Student: The target is vacuolar protein-sorting-associated protein 25 from Diptera: MTESEFDFPWEYNFPPFFTIQKHAETRKQQFLRWKELILAYAKHKNQAIININDESELFHNNKINRTLDRESREMILNELCNSSNAARVNKNTGTYEIYWLTIEEWSNVIYTYALNSGMTNSVLTFFELLNGDDSKDQEFHQLNEQVFMKALKHLETKGKCEIMEIDGSFGVKFF

The starting binder is: MKISKEDLKEIQFAIMIGPSLEELKEFIKERRINFSISEILKLLDREFGFEDMIEKYNDDEDLAEFLKKLIKIIKEE

All structures and binding outcomes here come from computation rather than measurement.

In your view, is the binder mutant Y57→H + D59→E a predicted gain or loss for binding?

Tutor: Seemingly neither; a wash. Both sit in a binder loop. Y57 rests against target H23, whereas histidine leans on target E25, and residue 59 only grazes H23 with either acid. One contact replaces another, and the starting design remains the parent sequence.

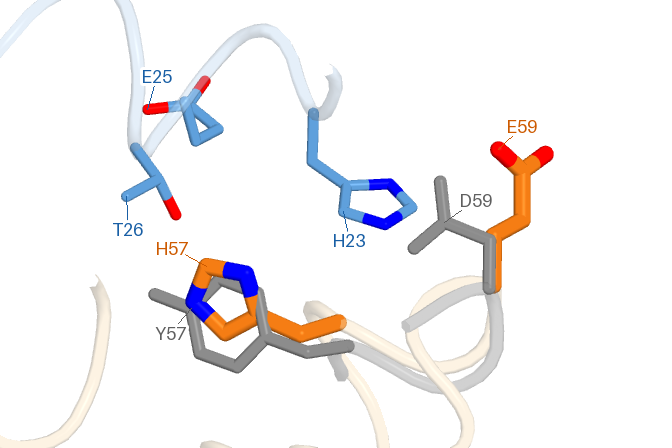
Y57→H + D59→E near target H23, E25 and T26, with old side chains gray, new ones orange and target residues blue. In every panel, a dashed line is a polar contact in that particular model; only those that persist from model to model count as bonds in the text.

Student: Is E10→P + F27→M an upgrade?

Tutor: No, a large predicted downgrade, with no reliable bound structure. In binder helix 1, E10 packs against and hydrogen-bonds to target W10 and forms a salt bridge with target R33. F27, in helix 2, also touches W10. Proline removes the charge and tends to disrupt helices, making it a suspect, though the mutations are not separated.

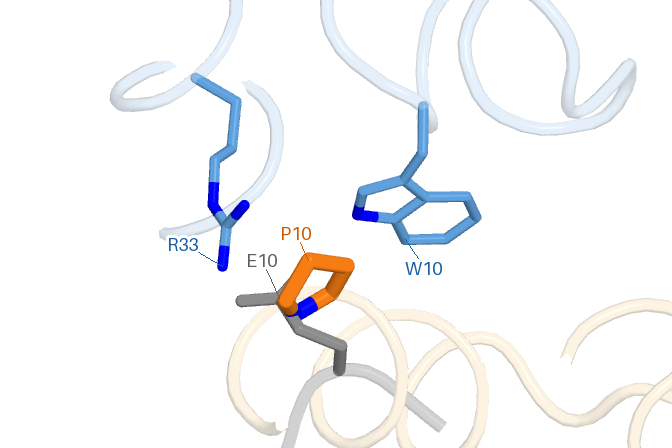
E10→P beside target W10 and R33.

Student: Does E10→S + F13→E make the binder–target association less stable?

Tutor: Yes, association is predicted to become less stable, and the binder's placement is uncertain. F13, in helix 1, lies against target W10, Q29, Q30 and R33. Glutamate puts a charge where a nonpolar ring fits, while serine gives up the salt bridge. Either could hurt.

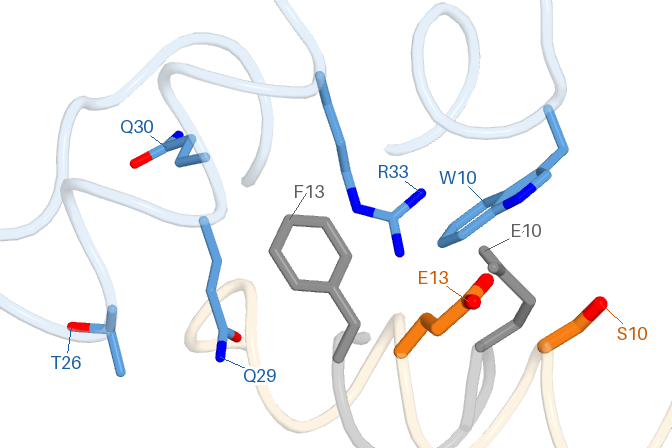
E10→S + F13→E near target W10, Q29, Q30 and R33.

Student: Would you call F13→H + Y57→H a gain or a loss?

Tutor: Seemingly a heavy loss, with no convincing complex predicted. Since Y57→H is tolerated in the earlier loop mutant, suspicion falls on position 13. Histidine keeps a ring, but a smaller, more polar one that may fit poorly beside target W10.

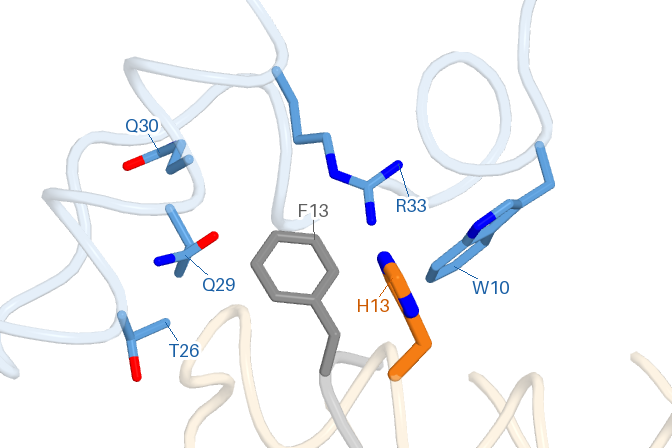
F13→H among target W10, Q29, Q30 and R33.

Student: Is E10→D alone an upgrade?

Tutor: Yes, a predicted upgrade, and it enters the parent sequence. Aspartate keeps the packing and hydrogen bond with target W10 and the salt bridge to R33, and still lies near the like-charged target E11. The shorter acid may hold its charge in place more easily, but the contacts themselves do not explain the gain.

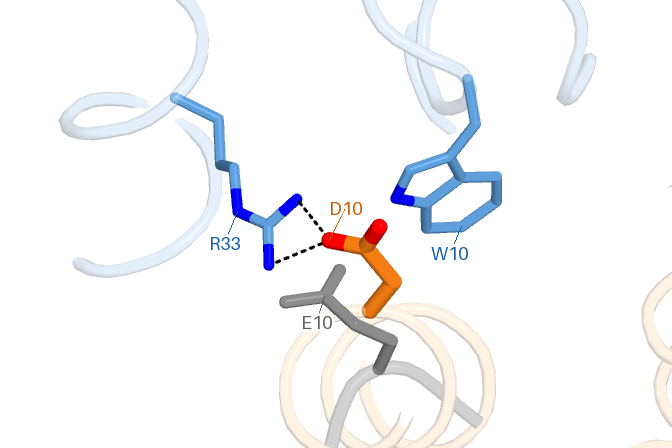
E10→D beside target W10 and R33.

Student: Does F13→W + A14→G destabilize the association?

Tutor: Yes, predicted stability falls sharply, and no clear binding mode emerges. In the parent sequence, F13 now also touches target F17, while its helix neighbor A14 sits against target W10 and F14. Tryptophan may be too bulky, and glycine removes a packing methyl group and can loosen a helix.

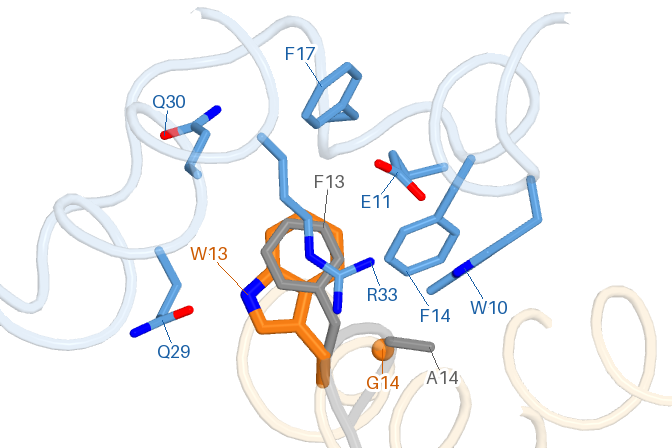
F13→W + A14→G near target W10, F14, F17 and R33.

Student: Is D10→Y a gain or a loss?

Tutor: Seemingly a major loss: the prediction finds no dependable complex. This lone mutation replaces a compact acid with a large neutral ring. That rules out the salt bridge to target R33 and may crowd W10.

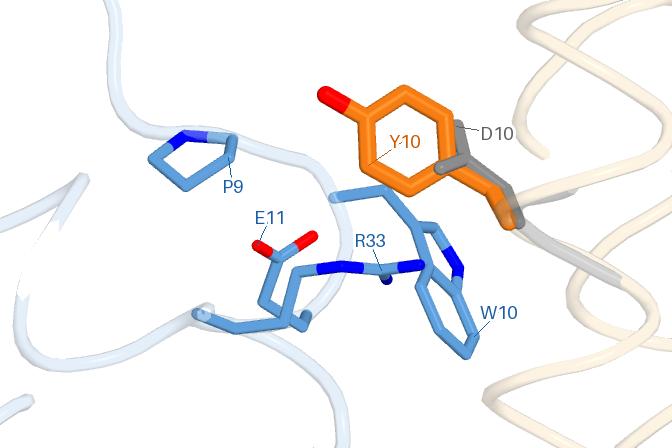
D10→Y near target W10, E11 and R33.

Student: Would I17→A + D60→E be an upgrade?

Tutor: No, a steep predicted downgrade, with the binder's position unresolved. I17, in helix 1, nestles among target F14, P16, F17 and Q21, and its backbone hydrogen-bonds to Q21. Alanine probably leaves that largely hydrophobic patch underfilled. However, loop residue D60 touches target H23, so lengthening it may also matter.

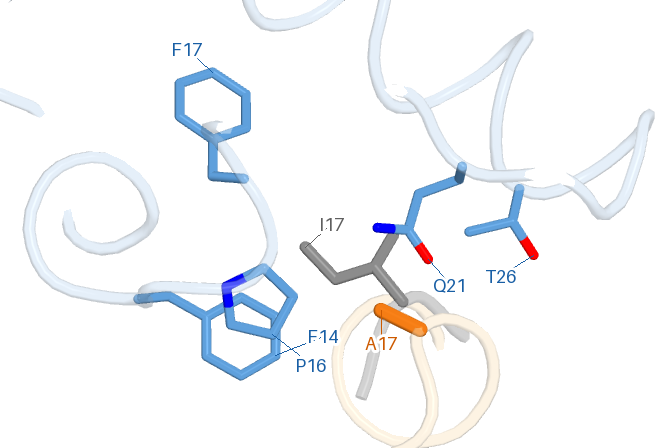
I17→A among target F14, P16, F17 and Q21.

Student: Does F13→Y make the association less stable?

Tutor: Yes, far less stable in the prediction, which yields no trustworthy arrangement. The only addition is a hydroxyl. I infer that the site formed by target W10, F17, Q29, Q30 and R33 lacks either room or a suitable hydrogen-bond partner for it.

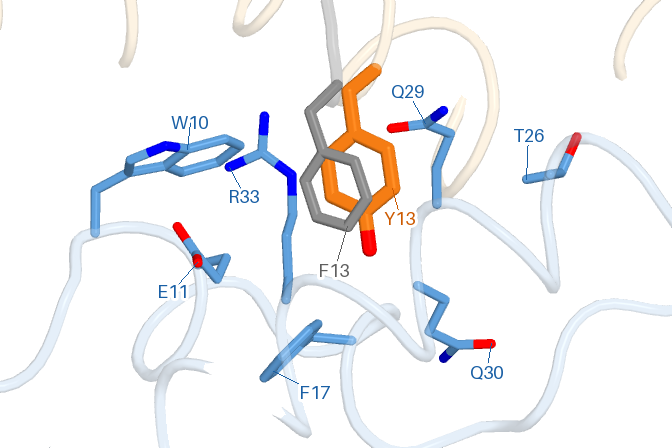
F13→Y among target W10, F17, Q29, Q30 and R33.

Student: How do you rate D10→Y + E23→L, gain or loss?

Tutor: Seemingly a large loss, again without a credible modelled complex. Binder E23, in helix 2, packs against target F14, which could suit leucine. But D10→Y is already very damaging alone, so we learn only that leucine does not rescue it.

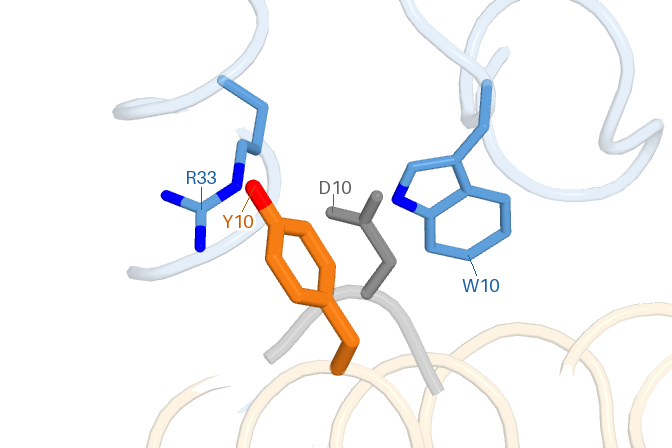
D10→Y beside target W10 and R33.

Student: Is F13→T + E23→D an upgrade?

Tutor: No, a severe predicted downgrade, with no settled binding mode. Small, branched threonine is unlikely to span the surface phenylalanine covers, from target W10 to R33. The shorter acid beside target F14 cannot be judged separately.

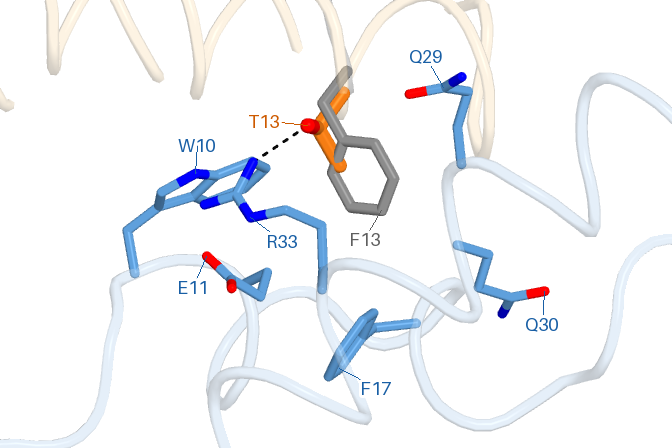
F13→T among target W10, F17, Q29, Q30 and R33.

Student: Is the association less stable with D10→S + F13→S?

Tutor: Yes, it is expected to be much less stable, and the binder has no well-defined placement. The serines remove both the charge that pairs with target R33 and the ring that lies against R33 and W10, probably stripping the center of the interface.

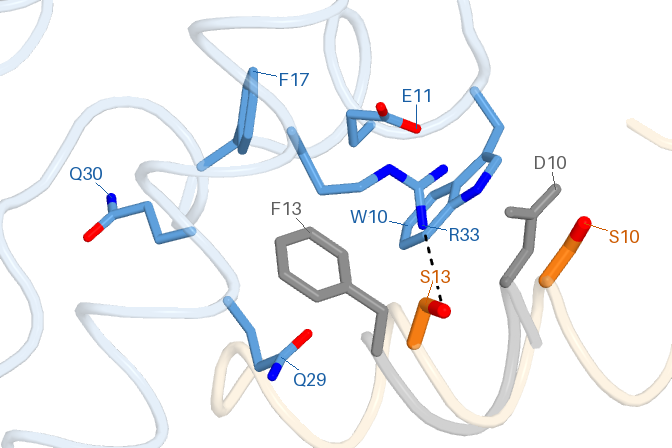
D10→S + F13→S near target W10, F17 and R33.

Student: Would D10→A + D60→E be a gain or a loss?

Tutor: Seemingly a big loss, with no reliable complex predicted. Alanine suits a helix but can neither pair with target R33 nor hydrogen-bond to W10 through its side chain. That fits the other mutants lacking an acid here, although D60→E, beside target H23, may share the blame.

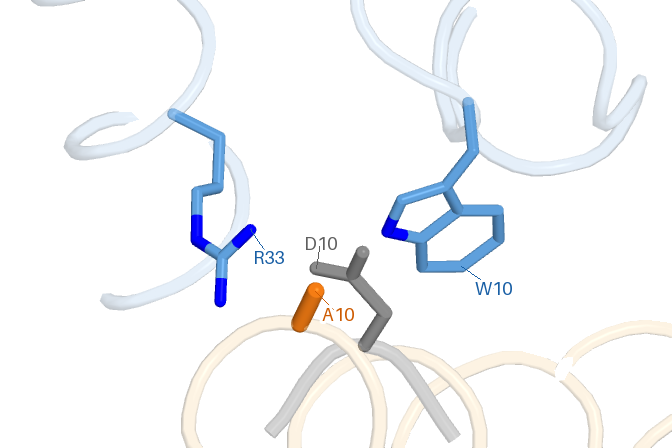
D10→A beside target W10 and R33.

Student: Is M16→L + E23→N an upgrade?

Tutor: Yes, a large predicted upgrade, and both join the parent sequence. In helix 1, M16 touches target T26 and Q29, while leucine touches only Q29. N23 keeps the contact with target F14 without carrying a charge. Meanwhile, binder Y57 gains packing against T26 and Q29, and binder D59 hydrogen-bonds to the backbone of target A24. Leucine may let the loop settle closer, and a neutral residue may suit F14 better, but neither mutation can claim sole credit.

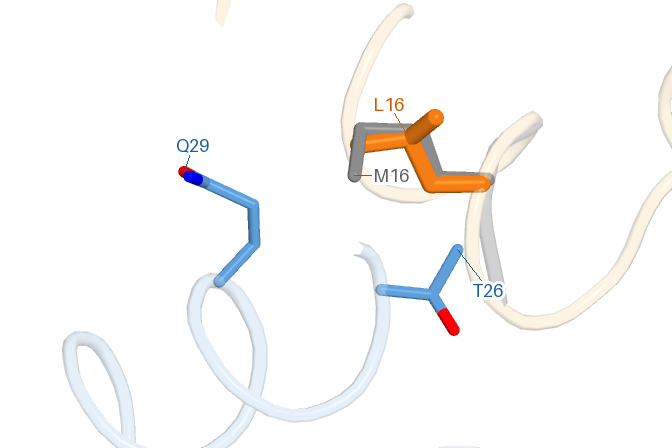
M16→L beside target T26 and Q29.

Student: Does F27→M + D60→Y make the association less stable?

Tutor: No, association is predicted to become more stable, so the parent sequence takes both. Methionine preserves the packing against target W10. D60 touches target H23, whereas tyrosine covers both H23 and T26. That broader contact plausibly helps, though methionine may contribute too. Its presence here also points to proline as the problem in E10→P + F27→M.

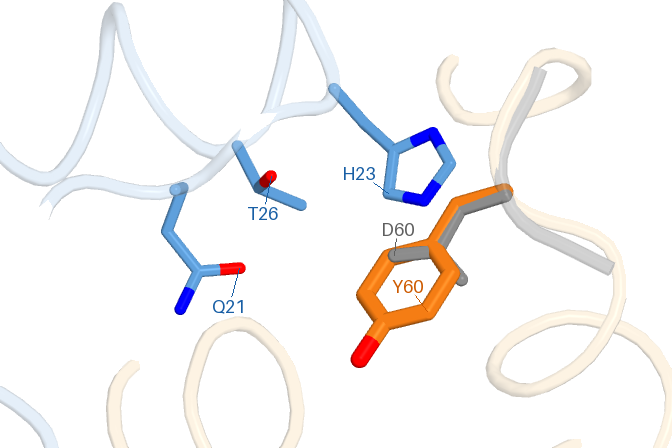
D60→Y near target Q21, H23 and T26.

Student: Is P19→E + I28→L a gain or a loss, in your view?

Tutor: Seemingly a substantial loss. Neither position holds a consistent target contact before or after, yet the modelled binder shifts. Its F13 loses contact with target E11, its L16 leaves Q29, and its I17 loses the backbone hydrogen bond to Q21. P19, in the loop after helix 1, and I28, in helix 2, may help position the binding helices.

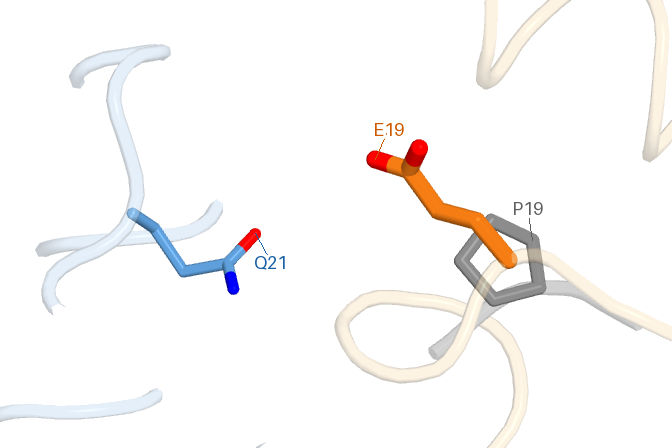
P19→E with target Q21.

Student: Is E30→Q + E77→N an upgrade?

Tutor: No, more of a sidegrade by prediction, so the parent sequence stays. In helix 2, E30 has no lasting target contact, but glutamine hydrogen-bonds to the backbone of target N13. Terminal residue 77 stays unengaged. Binder D10 regains a hydrogen bond to W10 that the parent sequence now lacks. However, binder K9 loses its backbone hydrogen bond to R33, and the contacts of binder F13 with E11 and L16 with Q29 disappear. The changes appear to cancel.

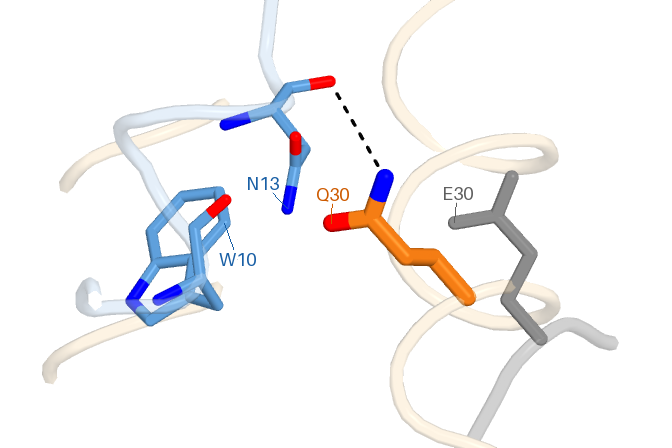
E30→Q near target W10 and N13.

Student: Does A14→R + Y60→Q make the association less stable?

Tutor: Yes, predicted stability drops greatly. Arginine still touches target W10 and F14, but brings bulk and charge to a spot alanine fills. Glutamine keeps the H23 contact and trades packing on T26 for a hydrogen bond. Binder D10 gains a hydrogen bond to W10 and binder K56 meets target E25, but binder F13 loses E11 and I17 loses its backbone bond to Q21. Crowding at 14 or losing the ring at 60 could be responsible.

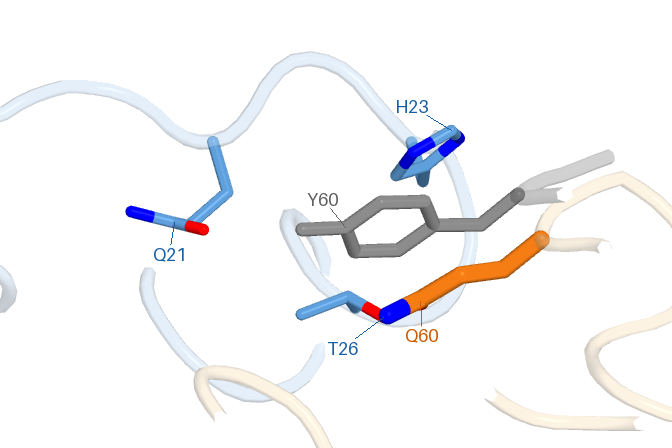
Y60→Q near target Q21, H23 and T26.

Student: Which design is best overall?

Tutor: The one carrying E10→D + M16→L + E23→N + F27→M + D60→Y. It is predicted to bind far better than the start, with a confidently modelled interface.

Its sequence is: MKISKEDLKDIQFAILIGPSLENLKEMIKERRINFSISEILKLLDREFGFEDMIEKYNDYEDLAEFLKKLIKIIKEE

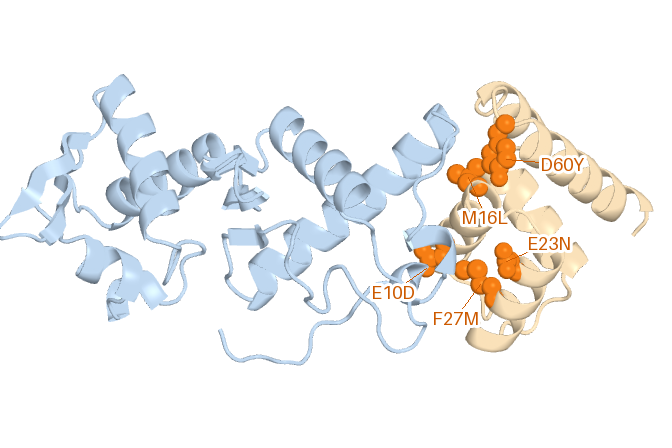
The final complex, with the target pale blue, the binder pale orange and side chains that differ from the start as orange spheres.

Student: What does this target want from a binder?

Tutor: The predictions favor a helix presenting a short acid at binder position 10, facing target R33 and W10, and phenylalanine at 13, against target W10, F17, Q29, Q30 and R33. They support keeping small alanine at 14 and hydrophobic isoleucine at 17 beside the target's aromatic residues, though those positions change only in paired mutations.

Around that core, they favor two pairs in the binder: leucine at 16 by target Q29 with neutral asparagine at 23 by target F14, and methionine at 27 on target W10 with tyrosine at 60 over target H23 and T26. Binder Y57 and D59 complete the loop's contacts.

They argue against removing the acid at 10, replacing F13 even with a similar ring, or altering P19 and I28 together, since residues without steady target contacts can still shape the fit.